# Reshaping a minibinder against UPF0145 protein CCS41_03620

A phenylalanine projects from a helix of the target, UPF0145 protein CCS41_03620 from Enterobacterales, and meets side chains from both the first and third helices of a 94-residue minibinder. Around it lie hydrophobic helical surfaces and the edge of a strand.

Target sequence: MQLSTTPTLQGFIISEYCSIVSSEVMLNINAFQGFLTGIRDLIGGRVKGYELALRKARENAFTKLQIQAEELGAHAVVGITIDYQMIGKGGNMLMICIKGTAVKLLAQTP

Starting binder: MKIKIRGYEFDFSDSMTENMLENIGIFTGKSYKEVLEEVKDEEKRLINAIALVGVFPKGEVKELKKFKEEKLSKKEIADILLEAFEEWLKKINN

A model of the two together, with the target as the first chain:
């Protein structure tokens, strides 16, 4: 499965537009901060969390997107965009939204 | 949903959602199933109990601060957290 932010893939022709695919991961910032605080206060030690949590959340969103595309019989997802938004009261939730177009490819021959 | 365990009060969500299970993975780097298995290991019990109680409450879990102030042992804290979580699971599955 090829994933790209570009609308096309060099060396391939898009033979079918299967569907728009999208995925979301909602990260509860308050819950995560509570978890980190609990670790620090009750167990001890330094806690490095937010960068790793964002990476894991993004990885999860891409995995969901790829599974949807695979279920459609697609070979690639093109035109991928990634959006990060703080939502909810007081910005307590981080939404990571990934979307693109699932497509089938044919190799381009001279 | 309010759960009282040994004089401590926890306010859990009314249901378990896929997003909450996903947040477990994000917080801990392991699946919900793995977290449940690791609470059986005394050395890993507390960190996993904190993760479970951190994801499923409706709001702030004030009892964590009380545990430190009252100088409870790690074993006592883990037992209280897991008992609260287990009681919540029982109620949402009925």
């Amino acid at each position: 499965m090829q994933l790209s932010t570009t609308p096309t893939l060099q060396g391939f022709i898009i033979s079918e537009y299967c569907s728009i695919v999208s995925s979301e991961v909602m990260l509860n910032i308050n819950a995560f901060q509570g978890f980190l605080t609990g670790i620090r206060d009750l167990i001890g030690g330094r806690v490095k969390g937010y960068e790793l949590a964002l990476r894991k959340a993004r990885e999860n969103a891409f995995t969901k997107l790829q599974i949807q595309a695979e279920e459609l019989g697609a070979h690639a997802v093109v035109g991928i965009t990634i959006d990060y938004q703080m939502i909810g009261k007081g910005g307590n939730m981080l939404m990571i939204c990934i979307k693109g177009t699932a497509v089938k490819l044919l190799a381009q021959t001279p | 949903m309010k759960i009282k365990i040994r004089g401590y009060e926890f306010d859990f969500s009314d249901s378990m959602t896929e997003n909450m299970l996903e947040n477990i993975g994000i917080f801990t780097g392991k699946s919900y199933k793995e977290v449940l298995e690791e609470v059986k290991d005394e050395e890993k019990r507390l960190i996993n109990a904190i993760a479970l109680v951190g994801v499923f409450p409706k709001g702030e879990v004030k009892e964590l601060k009380k545990f430190k102030e009252e100088k409870l042992s790690k074993k006592e804290i883990a037992d209280i957290l897991l008992e609260a979580f287990e009681e919540w699971l029982k109620k949402i599955n009925n």

All structures were computer models, and each effect on binding was a prediction drawn from them, with nothing measured.

That phenylalanine, target Phe35, initially touched binder Phe27, Ile50 and Ala51. Binder helix 1 also met the target strand around Leu27, while helices 3 to 5 covered target Ile39, Leu42 and Ile43. Each step made one change to the incumbent, the best design so far.

## Step 1: E22K

Binder Glu22, in helix 1, touched target Val25, hydrogen-bonded to Asn60 and formed a salt bridge with Lys64. Changing it to lysine caused a large predicted loss. The binder could no longer be placed reliably, plausibly because the reversed charge turned attraction to target Lys64 into repulsion.

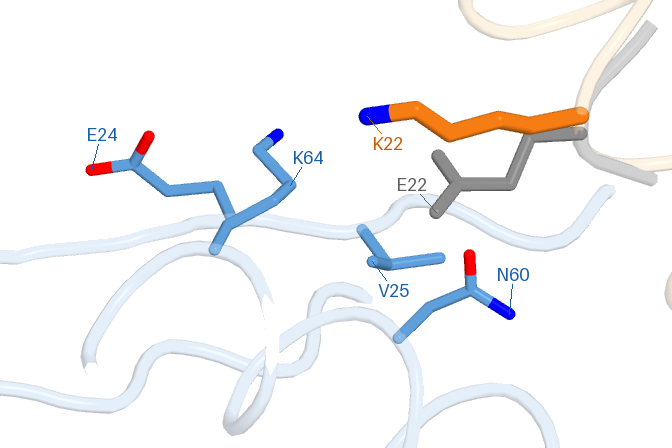
E22K, with the old side chain in gray, the new one in orange, and target Glu24, Val25, Asn60 and Lys64 in blue. The close-ups each come from a single predicted structure, whose polar contacts are dashed; the text counts only contacts that most of the models share.

## Step 2: N23D

Aspartate replaced binder Asn23, which lay against target Leu27 and hydrogen-bonded to the backbone of Met26 and Asn28. Predicted binding was reduced. Asp23 only grazed those residues. An amide both donates and accepts hydrogen bonds, whereas a carboxylate only accepts, so this strand probably needed the donor.

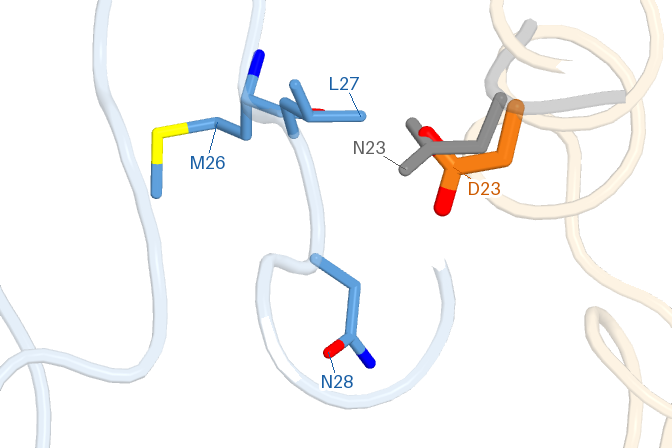
N23D beside target Met26, Leu27 and Asn28.

## Step 3: I26Y

Binder Ile26, in helix 1, rested on target Leu27, Ala53 and Ala57. With tyrosine there, the modelled interface improved, and this design became the incumbent. Tyr26 kept those partners, reached target Lys56 and Asn60, and hydrogen-bonded to the latter, although binder Glu22 left target Val25. The broad ring likely helped by covering more of the target helix.

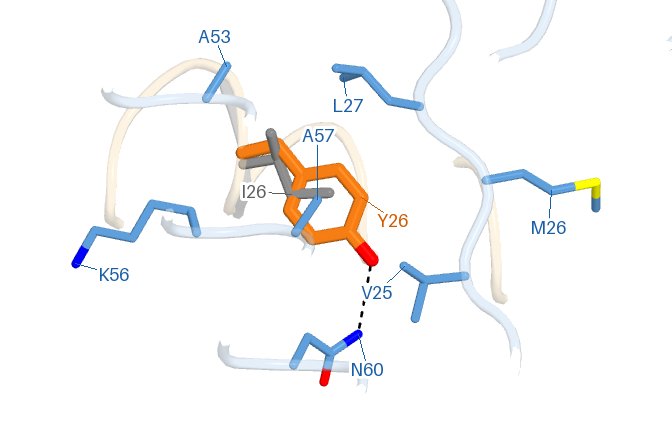
I26Y among target Leu27, Ala53, Lys56, Ala57 and Asn60.

## Step 4: I47K

In helix 3, binder Ile47 contacted target Ile39 and Ile43. Substituting lysine brought a predicted gain and was carried forward. Lys47 touched the same residues, so the contacts do not explain the gain. One possibility is that lysine's hydrocarbon stem maintained the packing while its charged tip suited a partly exposed position.

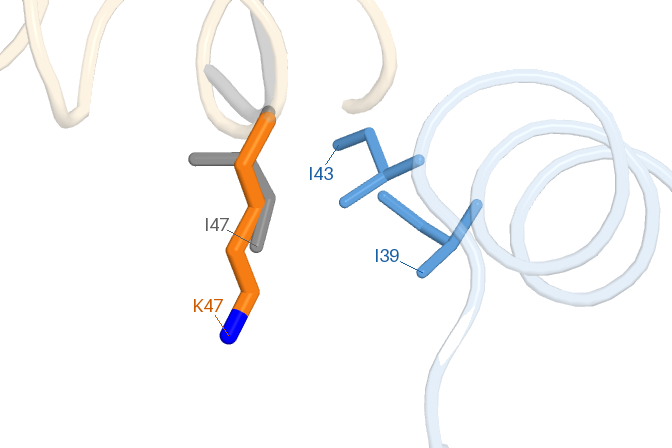
I47K next to target Ile39 and Ile43.

## Step 5: L46F

The neighbouring binder residue, Leu46, leaned on target Ile43 and was enlarged to phenylalanine. The modelled interface deteriorated sharply. Phe46 touched both Leu42 and Ile43 of the target, but binder Ile50 lost its hold on target Gly38, Leu42 and Ile43. The ring seems to have gained its contact by displacing a well-seated neighbour.

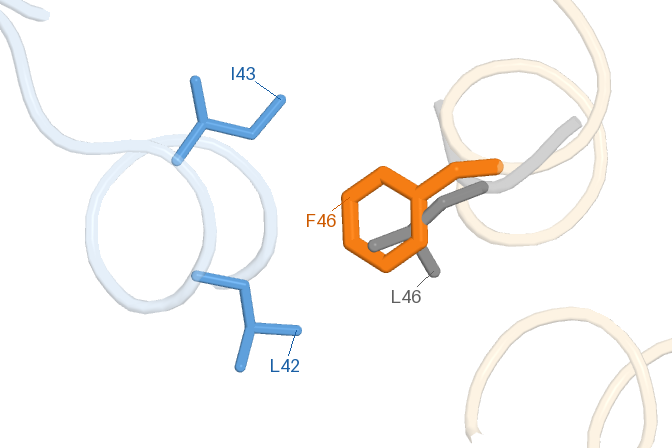
L46F with target Leu42 and Ile43.

## Step 6: K47S

Binder Lys47, lying along target Ile39 and Ile43, was shortened to serine. Predicted binding was essentially unchanged, and the incumbent kept lysine. Ser47 scarcely reached target Phe35, Ile39 or Ile43. Packing here therefore looked dispensable, and the earlier gain may have come from exchanging isoleucine for something polar.

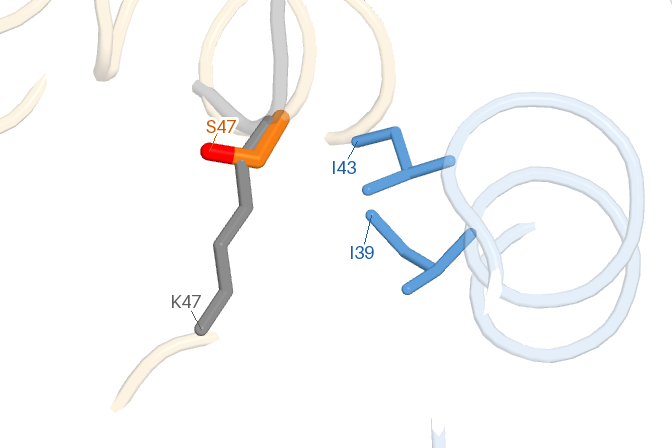
K47S near target Ile39 and Ile43.

## Step 7: A51K

Binder Ala51, in helix 3, sat against target Phe35. Lysine in its place produced a large predicted loss. Lys51 still touched that ring, and new contacts joined binder Phe27 to target Ala53 and binder Thr28 to target Phe35. These adjustments suggest that a long, charged chain disturbed a space suited to a methyl group.

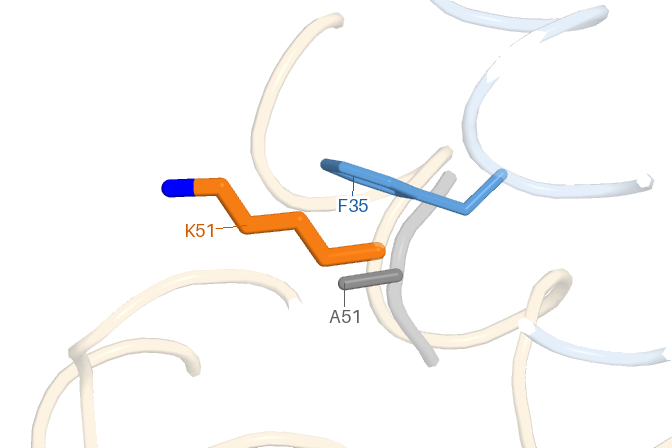
A51K beside target Phe35.

## Step 8: G54L

Further along helix 3, binder Gly54 only brushed target Ala31. Changing it to leucine left the modelled interface about as favorable as before, so glycine stayed. Leu54 met target Gly34 and Phe35, but binder Lys47 lost target Ile43, and binder Ile50 lost target Gly38 and Ile43. The new packing and the lost packing may have cancelled out.

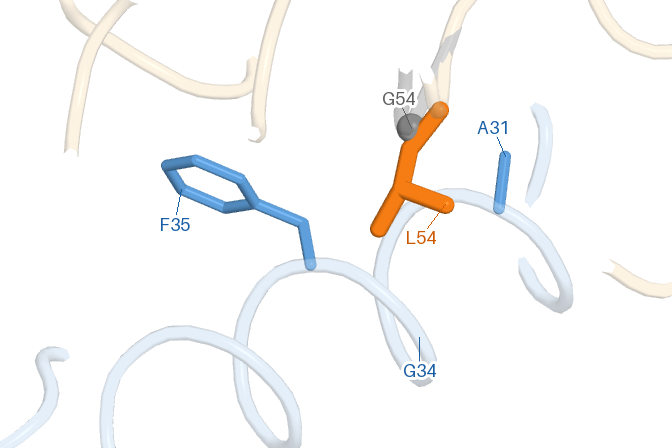
G54L with target Ala31, Gly34 and Phe35.

## Step 9: Y26Q

Glutamine replaced binder Tyr26, which in the incumbent covered target Leu27, Lys56, Ala57 and Asn60 and hydrogen-bonded to Asn60. Predicted binding was greatly reduced. Gln26 lost Asn60 while retaining the other partners. A flexible polar chain was probably a poor substitute for a flat, mostly nonpolar ring.

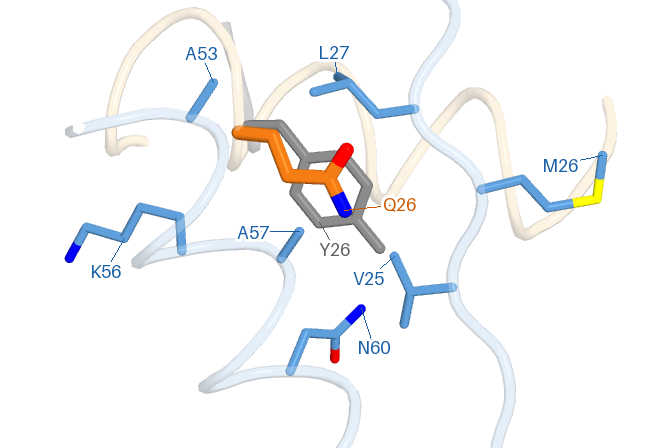
Y26Q among target Leu27, Lys56, Ala57 and Asn60.

## Step 10: K58N

Binder Lys58 occupied a loop and made no lasting contact with the target. Its change to asparagine gave a predicted loss. Asn58 made no lasting contact either, leaving the result unexplained by the interface, though an effect on loop shape or overall charge is conceivable.

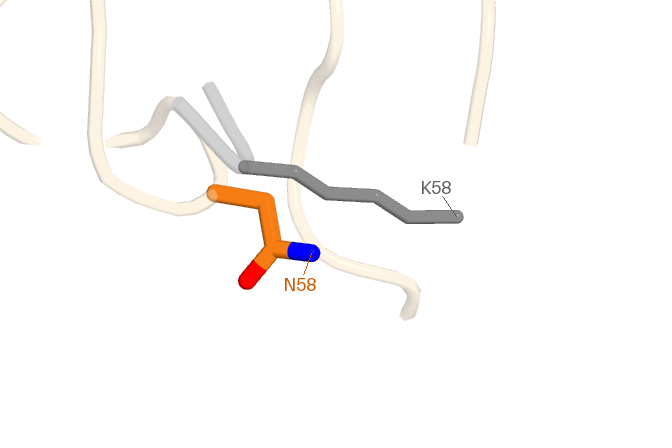
K58N, with no target residue near enough to be drawn.

## Step 11: Y26F

Phenylalanine at binder position 26 removed the tyrosine hydroxyl that bonded to target Asn60. Predicted binding held about level, and Tyr26 remained in the incumbent. Phe26 touched target Leu27, Lys56, Ala57 and Asn60 and added Val25, without the hydrogen bond. This comparison suggests that the ring supplied most of tyrosine's benefit.

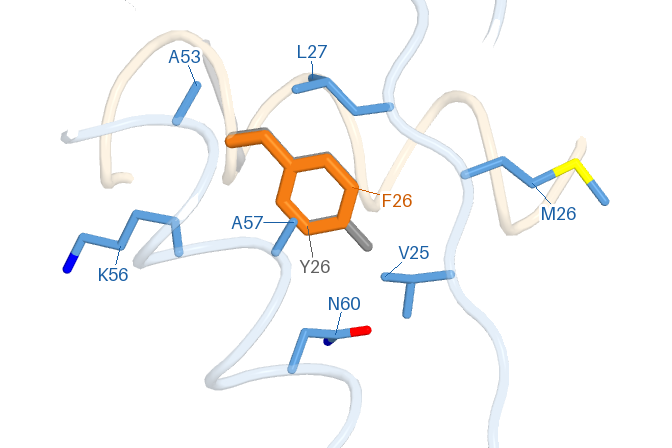
Y26F with target Val25, Leu27, Lys56, Ala57 and Asn60.

## Step 12: Y26S

Binder Tyr26, spanning target Leu27 and the helix bearing Lys56, Ala57 and Asn60, was cut back to serine. A large predicted loss followed. Ser26 touched only target Ala53, while binder Asn19 picked up target Met26. A hydroxyl on so short a side chain presumably left the ring's space unfilled.

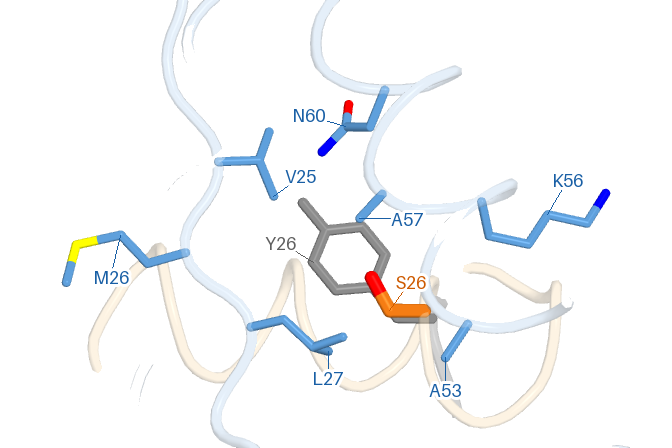
Y26S near target Met26, Leu27, Ala53 and Asn60.

## Step 13: A51Q

Glutamine was tried in place of binder Ala51, whose methyl group met target Phe35. The modelled interface deteriorated severely, although Gln51 still contacted the ring. Because neutral glutamine fared like charged lysine, size was the likelier problem for both.

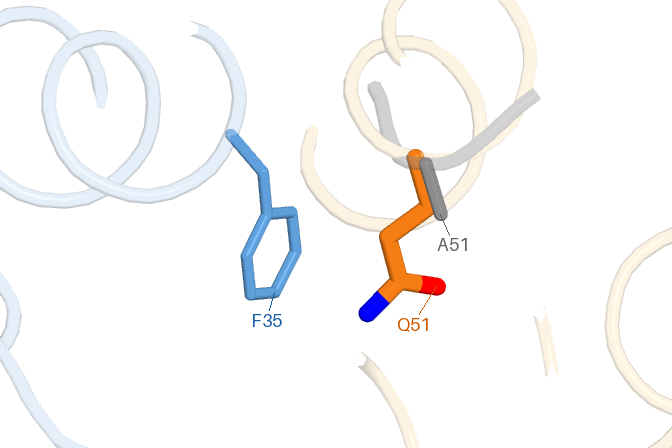
A51Q next to target Phe35.

## Step 14: F27P

Binder Phe27, in helix 1, nestled among target Leu27, Ala31, Phe32 and Phe35. With proline there, predicted binding was sharply reduced. Pro27 retained only Phe32 and Phe35; binder Thr28 gained target Phe35, and binder Tyr26 stopped packing against target Asn60. Proline fills less space and lacks a backbone hydrogen-bond donor, so it may have both opened a cavity and distorted the helix.

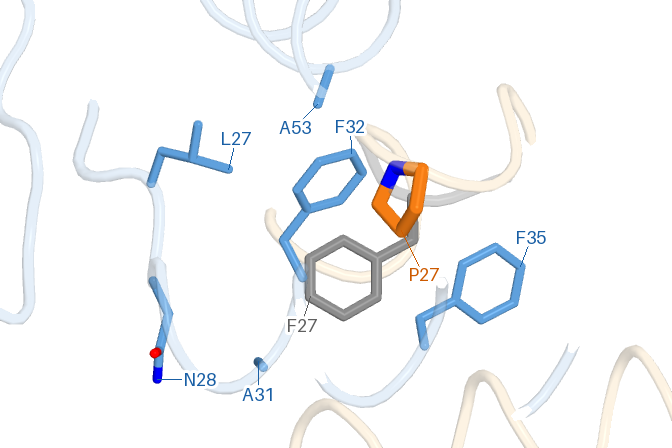
F27P among target Leu27, Ala31, Phe32 and Phe35.

## Step 15: F27H

Histidine replaced binder Phe27 in the same pocket of target Leu27, Ala31, Phe32 and Phe35. The predicted loss was large. His27 touched target Leu27, Phe32 and Ala53 and bonded to the Asn28 backbone, and the binder shifted. Its Asn19 met target Met26 and its Leu64 and Leu81 met target Phe35, while its Lys47 left target Ile39 and Ile43 and its Ile50 left target Gly38. The smaller, polar ring apparently favored a position that loosened helix 3.

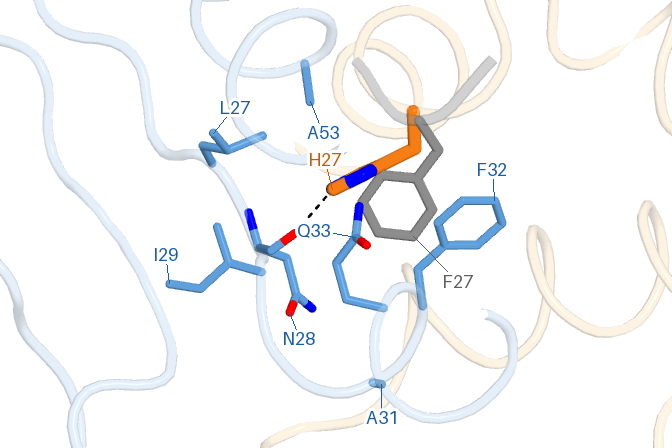
F27H with target Leu27, Asn28, Phe32 and Ala53.

## Step 16: Y26R

Binder Tyr26, whose partners were target Leu27, Lys56, Ala57 and Asn60, became arginine. Predicted binding fell steeply, and no dependable arrangement of the complex emerged. Besides removing the ring, the change may have put a positive charge too near target Lys56.

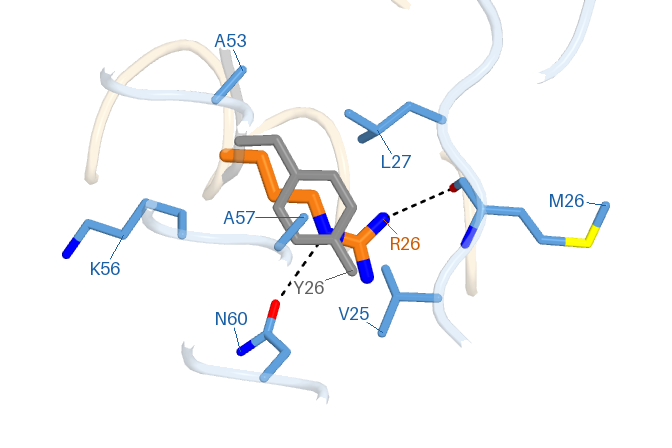
Y26R beside target Leu27, Lys56, Ala57 and Asn60.

## Step 17: F27Y

This change added a hydroxyl to binder Phe27, amid target Leu27, Ala31, Phe32 and Phe35. The modelled interface deteriorated. Tyr27 kept all those contacts and even hydrogen-bonded to the backbone of target Asn28 and Phe32. Burying a hydroxyl strips away its water, a cost the new bonds may not have repaid.

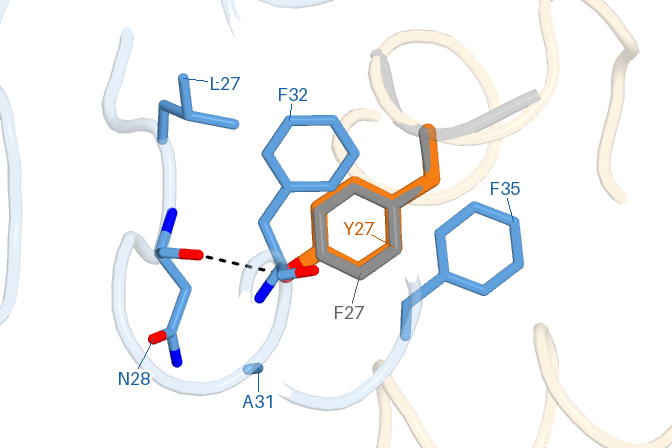
F27Y among target Leu27, Asn28, Ala31, Phe32 and Phe35.

## Step 18: F27N

Asparagine took the place of binder Phe27, which reached from target Leu27 to Ala31, Phe32 and Phe35. Predicted binding was reduced. Asn27 held only the two phenylalanines, and binder Thr28 gained target Phe35. Lost hydrophobic packing is the likely cause, though the contacts do not show why asparagine cost less than histidine.

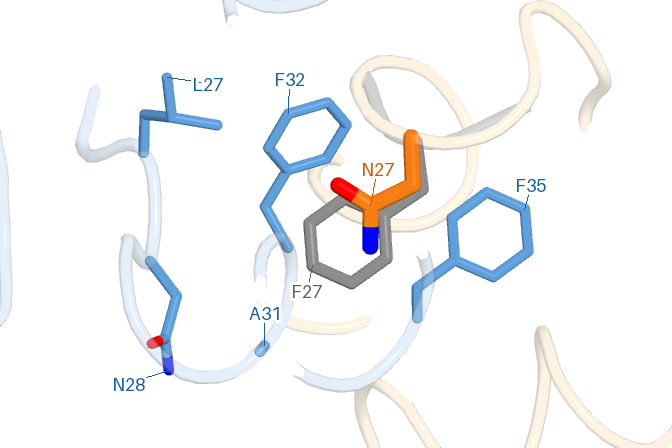
F27N with target Leu27, Ala31, Phe32 and Phe35.

## Step 19: G54S

Binder Gly54, in marginal contact with target Ala31, was changed to serine. Predicted binding was improved, making this the incumbent. Ser54 settled against target Phe35, while binder Leu64 lost target Leu42. Serine was probably small enough to reach the ring without unseating binder Ile50 as leucine had, and it may also have steadied the helix relative to glycine.

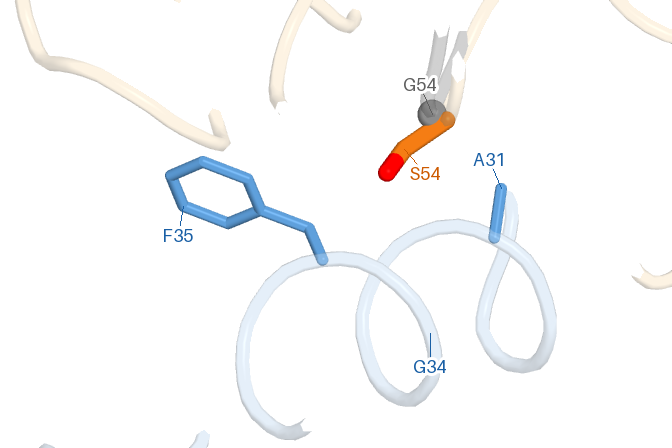
G54S near target Ala31, Gly34 and Phe35.

## The design with I26Y, I47K and G54S

The best design carried I26Y, I47K and G54S, which together gave a large predicted gain over the start and a confidently modelled interface.

Final binder: MKIKIRGYEFDFSDSMTENMLENIGYFTGKSYKEVLEEVKDEEKRLKNAIALVSVFPKGEVKELKKFKEEKLSKKEIADILLEAFEEWLKKINN

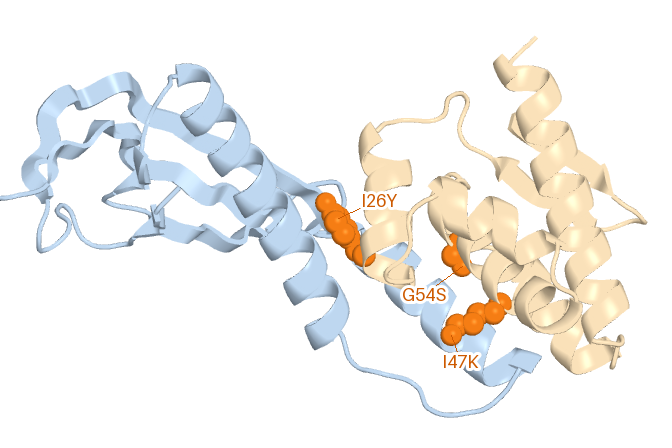
The whole final complex, with the target in pale blue, the binder in pale orange, and the side chains changed by I26Y, I47K and G54S as orange spheres.

## What this target wants from a binder

On binder helix 1, the predictions favor adjacent aromatic rings: phenylalanine at 27 among target Leu27, Ala31, Phe32 and Phe35, and tyrosine or phenylalanine at 26 reaching target Lys56, Ala57 and Asn60. Beside them, they favor specific polar partners, with binder Glu22 facing target Asn60 and Lys64, and binder Asn23 bonding to the target strand's backbone.

On binder helix 3, they favor aliphatic Leu46 and Ile50 against the patch around target Ile43, with binder Phe67 and Ile77 from the later helices covering target Leu42 and binder Lys68 pairing with target Asp41. Binder position 47 can be polar, and the small Ala51 and Ser54 suit the approach to target Phe35.

The changes to avoid, according to the models, are a positive charge at binder position 22, an acid at 23, ringless polar residues at 26, polar residues or proline at 27, added bulk at 46 or 51, and asparagine at loop position 58. Extra contacts alone did not ensure a predicted gain, and the favored side chains were those that fitted while leaving the central packing intact.